The surface this binder covered was a patch of helices, with a hydrophobic floor of valine, phenylalanine and methionine, an asparagine beside it, and a rim of charged side chains. It belonged to our target, a signal transduction histidine kinase from Thauera, or possibly one domain of it.

Here is the target: MMQPPTTDTLDLDILKAVVGDEPEIVVDFLTDFRRVATTTLEALHAALQAGEVERIAGLAHRLKSNARMVGAMALGASSERLEDEAAQGRPIAQLKTSIEALAHELRTVAGEIDRLLA

And here is the starting minibinder, 72 residues long: SNDRESEEEEEERREREKEEEEEEELEERRNREFQRKFLKAVRKRLRNSGDGKESERIMEKFARIVKDLMRQ

Backbone model:
Amino acid sequence: MMQPPTTDTLDLDILKAVVGDEPEIVVDFLTDFRRVATTTLEALHAALQAGEVERIAGLAHRLKSNARMVGAMALGASSERLEDEAAQGRPIAQLKTSIEALAHELRTVAGEIDRLLA
Amino acid sequence: SNDRESEEEEEERREREKEEEEEEELEERRNREFQRKFLKAVRKRLRNSGDGKESERIMEKFARIVKDLMRQ
């Protein structure tokens, strides 16, 4: 069962409070975020395959910060969880599962961005 | 000989590793530019705020985000 999008998926009031509510500015930030978040996820997959746990923690920290900047609060929470798990030295299998959940959440955010930009 | 082929394979591996490192550096630069643009927008909004209470409200709302960005 697919859950409907919520404000936890993408809360634009957060971004607009900082950068203003002009559509061109909001679109610019969302477009940049989508690009950076996608490459961060690709780097997470590579770091997972290489067993680079410290890099996983750093990439998760980056995605957490970027997600919160644009109001993607659920993605930010998933990223914080991954960052904490990596810093605690949790097993690689747990990190893999968390990265897969994060990837699903990022697809949900990206879908919402695509609908807004259509 | 096998030694020559092994050396050529190692040379190709080193070249791929160098290209991967360069791509990682580019990605990191793009991330820093994105975050810097956001911080610039925050600073502009604070500078244009004519009301100390509005500045406080902005800082309270985004203090956690700014703290996370400064923690690298």

Every structure and outcome here came from computation, and none from measurement. The binder's first helix ran from target Arg55 and Arg62, past Asn66, to the floor formed by Val18, Phe29 and Met69. Its second helix lay against target Val18, Arg68 and Met69. Each variant was compared with the working design, meaning the best one so far.

We begin with Asp68Glu, in the second helix, where the aspartate formed a salt bridge with target Arg68. The edit was predicted to be harmless, but brought no gain and was not kept. The longer glutamate hydrogen-bonded to target Ser65 instead, apparently an even trade.

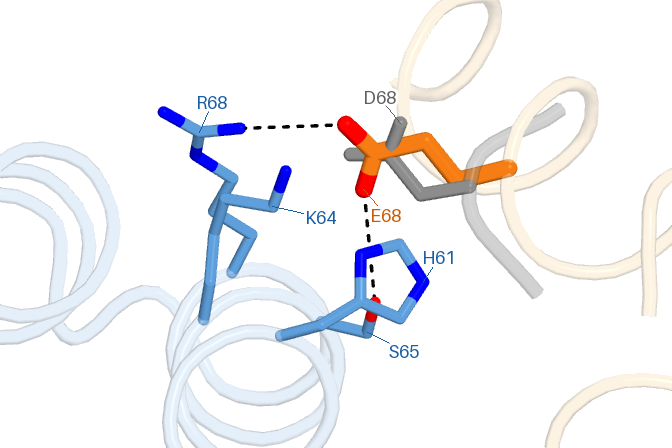
Binder edit Asp68Glu, with the old side chain in gray, the new one in orange, and target His61, Lys64, Ser65 and Arg68 in blue. The close-ups each come from a single predicted structure, whose polar contacts are dashed; the description keeps to bonds found in a majority of the models.

Phe38Ile changed a first-helix ring that rested on target Val18, Phe29 and Met69. The modelled interaction got weaker. Isoleucine no longer reached Val18, and binder Phe34 lost touch with target Met69. A smaller, branched side chain probably covered this floor less well.

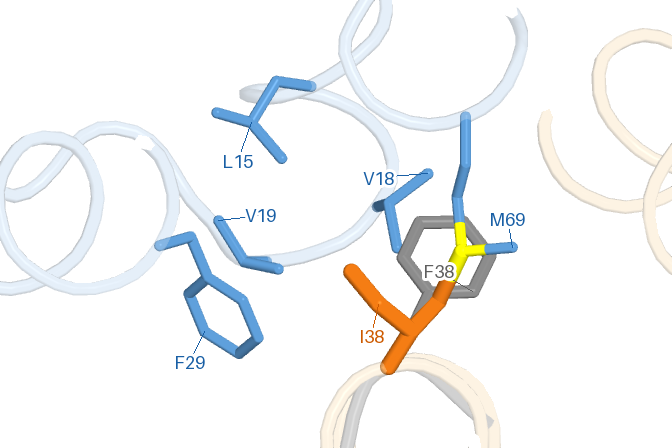
Phe38Ile with target Val18, Phe29 and Met69.

One turn along, Val42Ala replaced a valine that leaned on target Val18. The variant came out level in the prediction and was set aside. Alanine only grazed Val18, but binder Phe38 picked up target Leu15 and binder Gln72 reached target His61, which may have compensated.

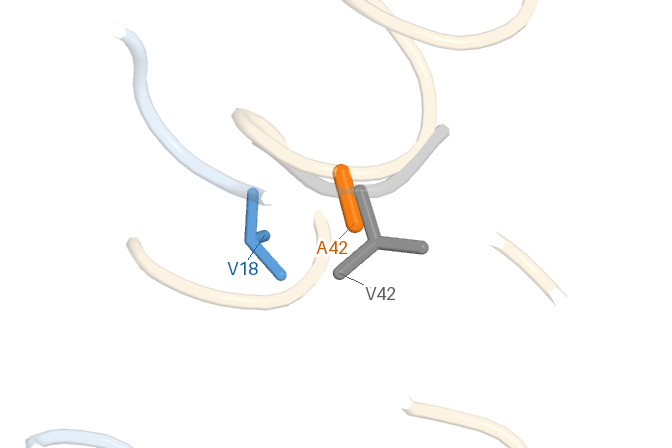
Val42Ala beside target Val18.

Phe38Trp exchanged the ring lying on target Val18, Phe29 and Met69 for a larger one. The modelled interaction got much stronger, and this became the working design. Tryptophan kept those partners and added a hydrogen bond to the backbone of Met69. Its indole offers both a broad face and an NH donor, and that pairing likely suited the site. Elsewhere, binder Ala41 met target Val18 and binder Asp68 engaged target His61 and Lys64, while binder Glu27 gave up its salt bridge to target Arg55.

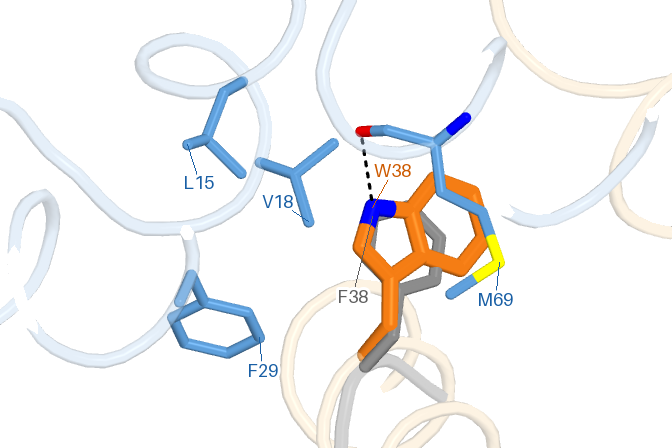
Phe38Trp with target Val18, Phe29 and Met69.

Asn31Phe altered a first-helix asparagine that sat against target Val36 and Arg62 and hydrogen-bonded to Asn66. This variant fell far behind in the prediction. The ring touched Arg62 and Asn66 but missed Val36. Phenylalanine cannot stand in for an amide, so it plausibly left target Asn66 short of a polar partner.

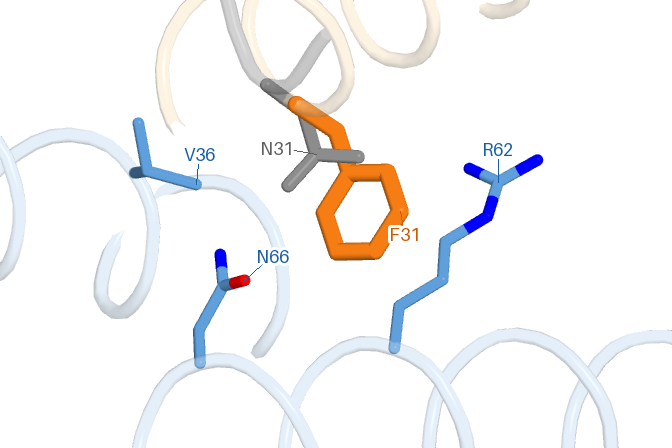
Asn31Phe among target Val36, Arg62 and Asn66.

In the second helix, Leu69Arg replaced a leucine nestled against target Met69. It underperformed in silico. Arginine hardly reached the methionine, and binder Phe34 lost it too, although binder Asp68 regained its salt bridge with target Arg68. A charged group was probably a poor cover for this greasy spot.

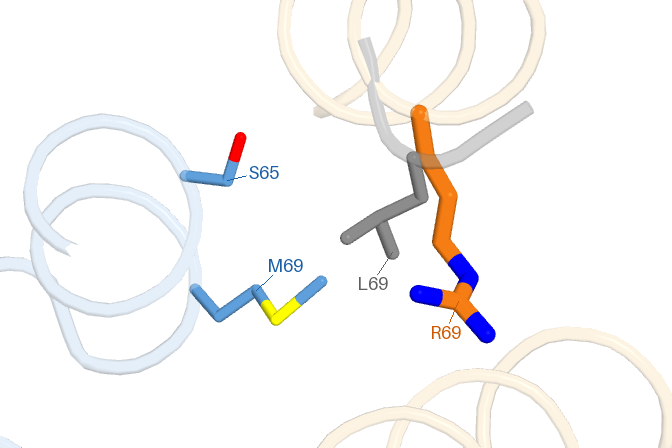
Leu69Arg near target Ser65 and Met69.

Glu24Gln took the charge off a first-helix glutamate paired with target Arg55. The prediction hardly moved, and the working design stood. Glutamine merely brushed the arginine, suggesting that this outlying salt bridge was worth little, as exposed ones often are.

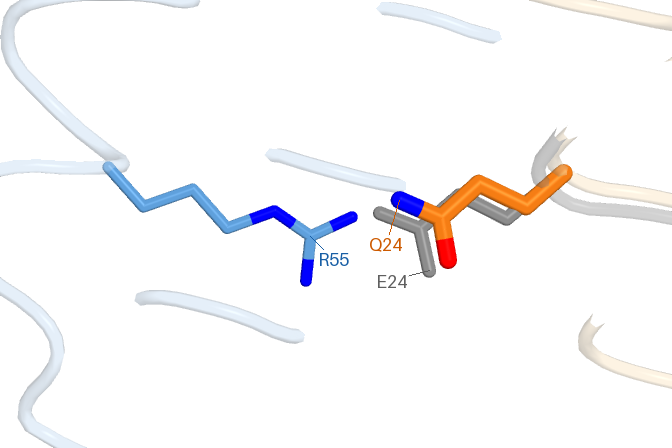
Glu24Gln beside target Arg55.

Near the end of the second helix, Arg71Ser shortened a residue in only faint contact with target His61. It performed about equally in silico and was not adopted. Serine hydrogen-bonded to the histidine, but at the rim such a bond may do little more than replace one to water.

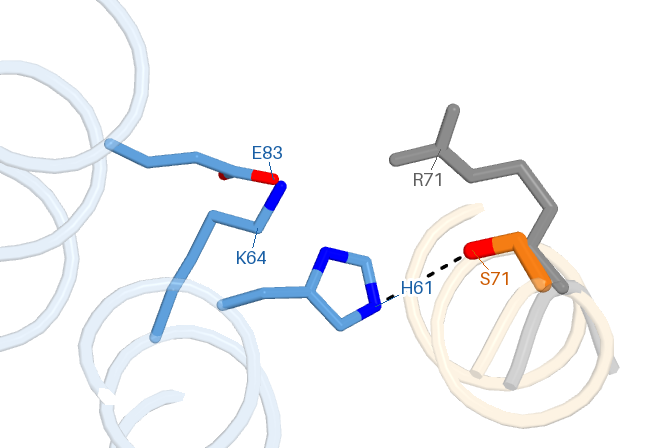
Arg71Ser near target His61, Lys64 and Glu83.

Trp38Met replaced the indole that covered target Val18, Phe29 and Met69 and bonded to the Met69 backbone. The edit was predicted to be very harmful. Methionine held Phe29 and Met69 and traded Val18 for Val19, but the hydrogen bond was gone. A flexible hydrophobic chain was apparently no substitute for a flat ring with a donor.

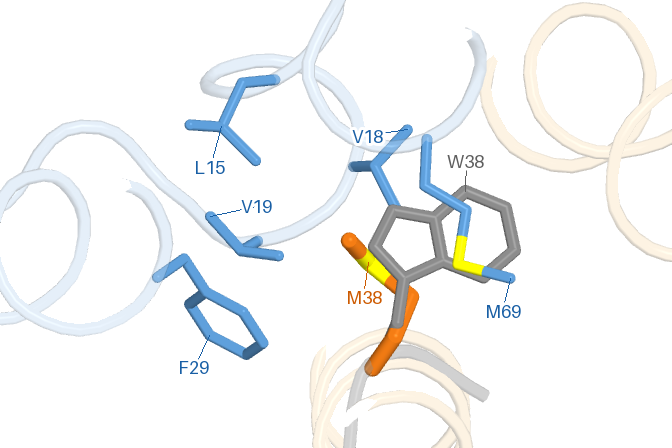
Trp38Met with target Val18, Val19, Phe29 and Met69.

Glu24Phe put a ring in place of the glutamate that bridged to target Arg55. The modelled interaction stayed about the same, so the glutamate remained. Phenylalanine made only glancing contact with Arg55, again suggesting that little depended on this position.

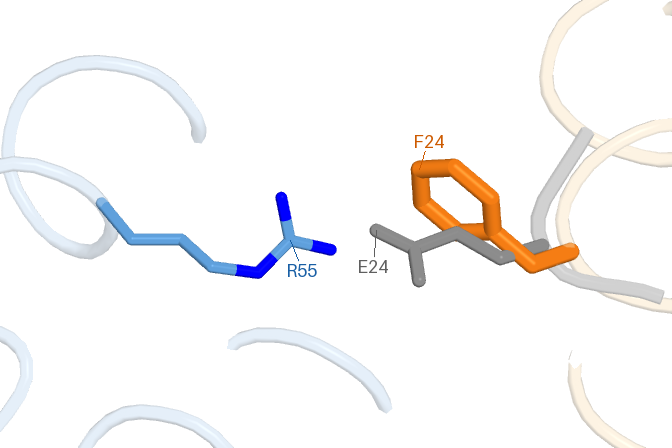
Glu24Phe beside target Arg55.

Glu27Pro changed a first-helix glutamate lying on target Thr39, close to the like charge of target Glu42. It tied in the prediction and was not carried forward. Proline scarcely met Thr39, and binder Glu24 lost its bridge to target Arg55. Relief from repulsion may have offset those losses, or this stretch may simply have mattered little.

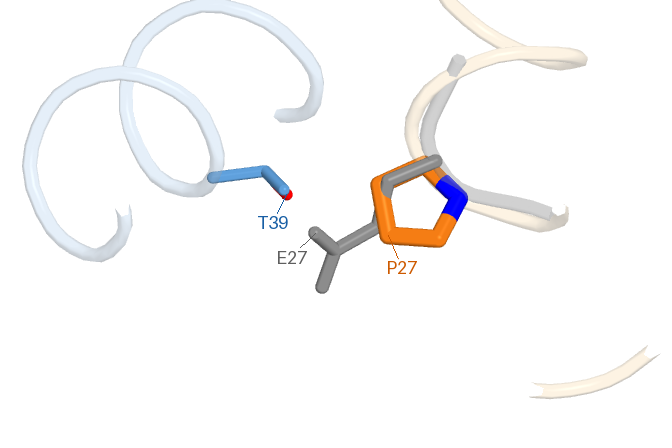
Glu27Pro beside target Thr39.

Gln35Pro replaced a first-helix glutamine that hydrogen-bonded to target Asn66 and rested on Met69. It underperformed badly in silico. The binder could not be placed reliably, so there were no new contacts to interpret. Proline lacks both the side-chain amide and a backbone NH, and it may have distorted the helix at the heart of the interface.

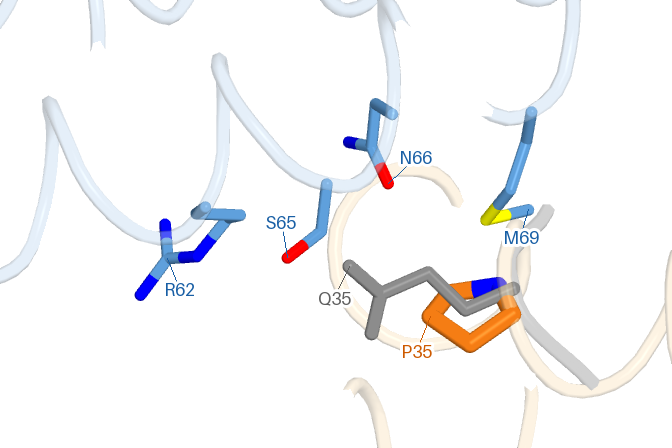
Gln35Pro with target Arg62, Ser65, Asn66 and Met69.

Val42Ile added a carbon to the valine touching target Val18. The edit was predicted to be neutral, and valine stayed. Isoleucine met the same partner, seemingly with no better fit, while the distant bridge from binder Glu24 to target Arg55 dropped away.

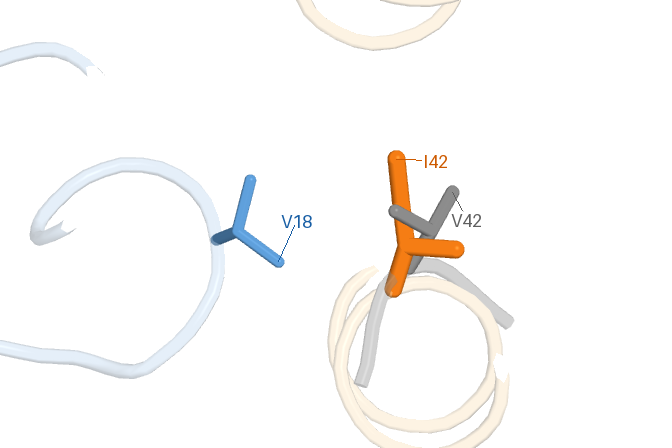
Val42Ile beside target Val18.

With Trp38Val we return to the tryptophan spanning target Val18, Phe29 and Met69. The modelled interaction got much weaker. Valine lost Val18 and the backbone hydrogen bond, and binder Gln35 slipped off target Met69. Like isoleucine earlier, it was probably too short for the site.

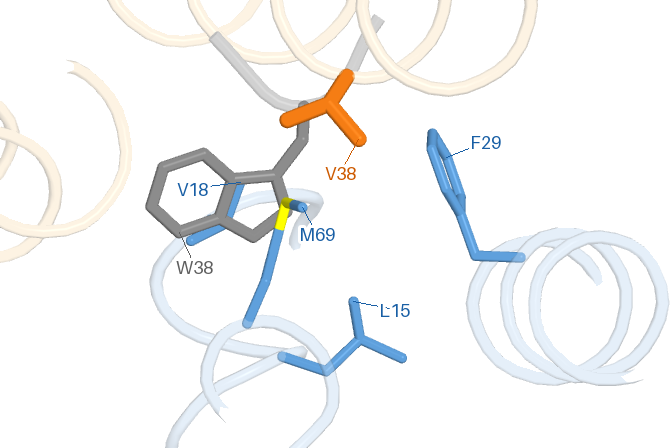
Trp38Val with target Val18, Phe29 and Met69.

Glu28Asp shortened a first-helix acid that formed a salt bridge with target Arg62. The variant ran even with the working design in silico and was left aside. Aspartate made the same bridge, so either length seemed to serve.

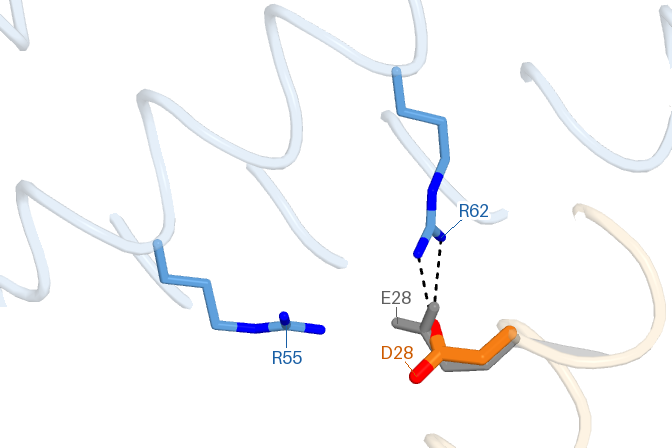
Glu28Asp near target Arg55 and Arg62.

Arg30Met replaced a first-helix arginine that lay against target Arg35, positive charge beside positive charge. It came out behind in the prediction. Methionine touched target Arg35, Val36 and Thr39 without the repulsion, so the local contacts did not explain the result. The cost may have arisen elsewhere, since binder Asn31 left target Val36, binder Ala41 left target Val18, and binder Asp68 lost its bridge to target Lys64.

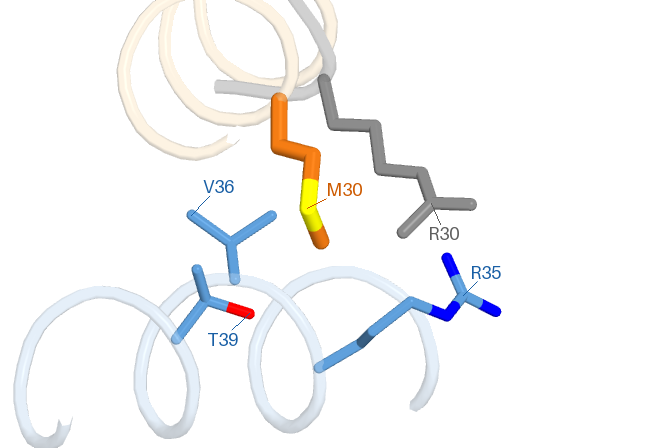
Arg30Met among target Arg35, Val36 and Thr39.

Asn31Tyr revisited the asparagine that touched target Val36 and Arg62 and bonded to Asn66. The edit was predicted to be harmful. Tyrosine lay on Arg62 and Asn66 without that bond or the Val36 contact, and binder Gln35 also lost its hold on target Asn66 and Met69. Both rings tried here seemed ill suited to a place where a small amide fitted.

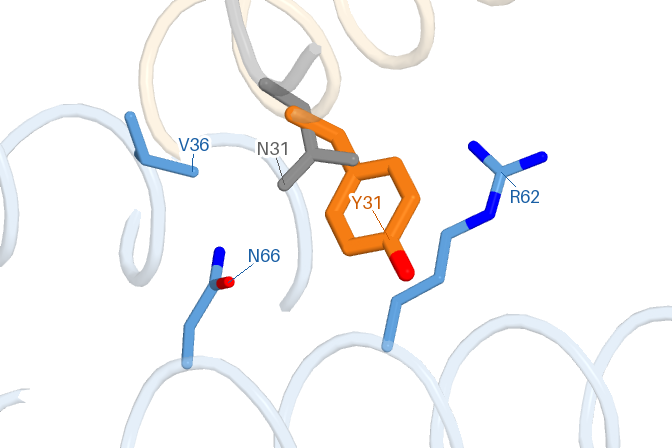
Asn31Tyr among target Val36, Arg62 and Asn66.

Val42Leu lengthened the side chain resting on target Val18. It outperformed the working design in silico and took its place. Leucine still lay on Val18, while binder Arg45 ceased to, so the contacts offered no clear explanation. Leucine branches farther from the backbone than valine or isoleucine and is more comfortable in a helix, and it may have combined that advantage with a reach that alanine lacked.

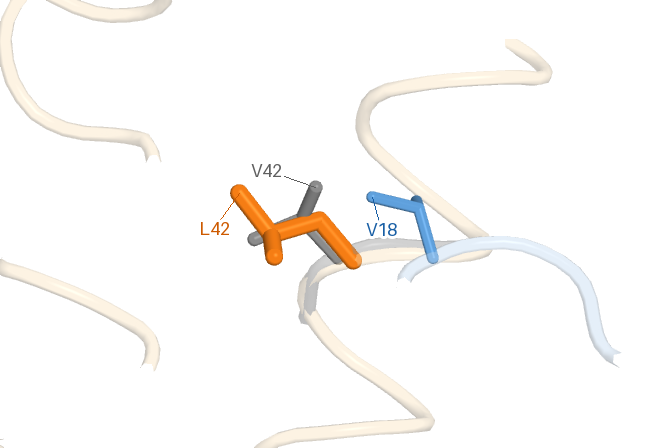
Val42Leu beside target Val18.

The best design overall was therefore Phe38Trp+Val42Leu, which came out far ahead of the start in the prediction, with a confidently modelled interface.

Here is its sequence: SNDRESEEEEEERREREKEEEEEEELEERRNREFQRKWLKALRKRLRNSGDGKESERIMEKFARIVKDLMRQ

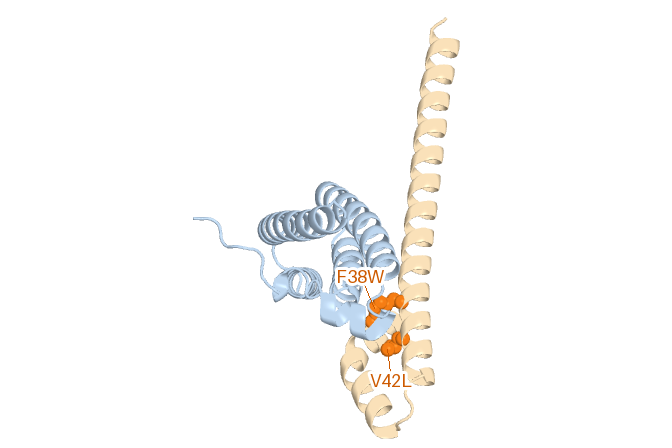
The whole final complex, with the target in pale blue, the binder in pale orange, and the side chains of Phe38Trp+Val42Leu as orange spheres.

So what did this target want from a binder? Above all, the predictions favored tryptophan at binder position 38, a broad ring that covered target Val18, Phe29 and Met69 and donated a hydrogen bond to the backbone. Around it they favored leucine at binder position 42, against target Val18, and leucine over arginine at binder position 69, against target Met69. Facing target Asn66, they favored keeping the amides of binder Asn31 and Gln35. Binder Phe34 also lay on the hydrophobic floor, and binder Lys37 paired with target Asp28 and Asp32, though neither was tested by an edit.

The rim was more forgiving, since the edits tried at binder positions 24, 27, 28, 68 and 71 left the modelled interaction about the same. What the predictions argued against in the binder was a smaller side chain at 38, an aromatic ring at 31, a proline at 35, a positive charge at 69, and trading Arg30 for methionine, however awkward its charge looked.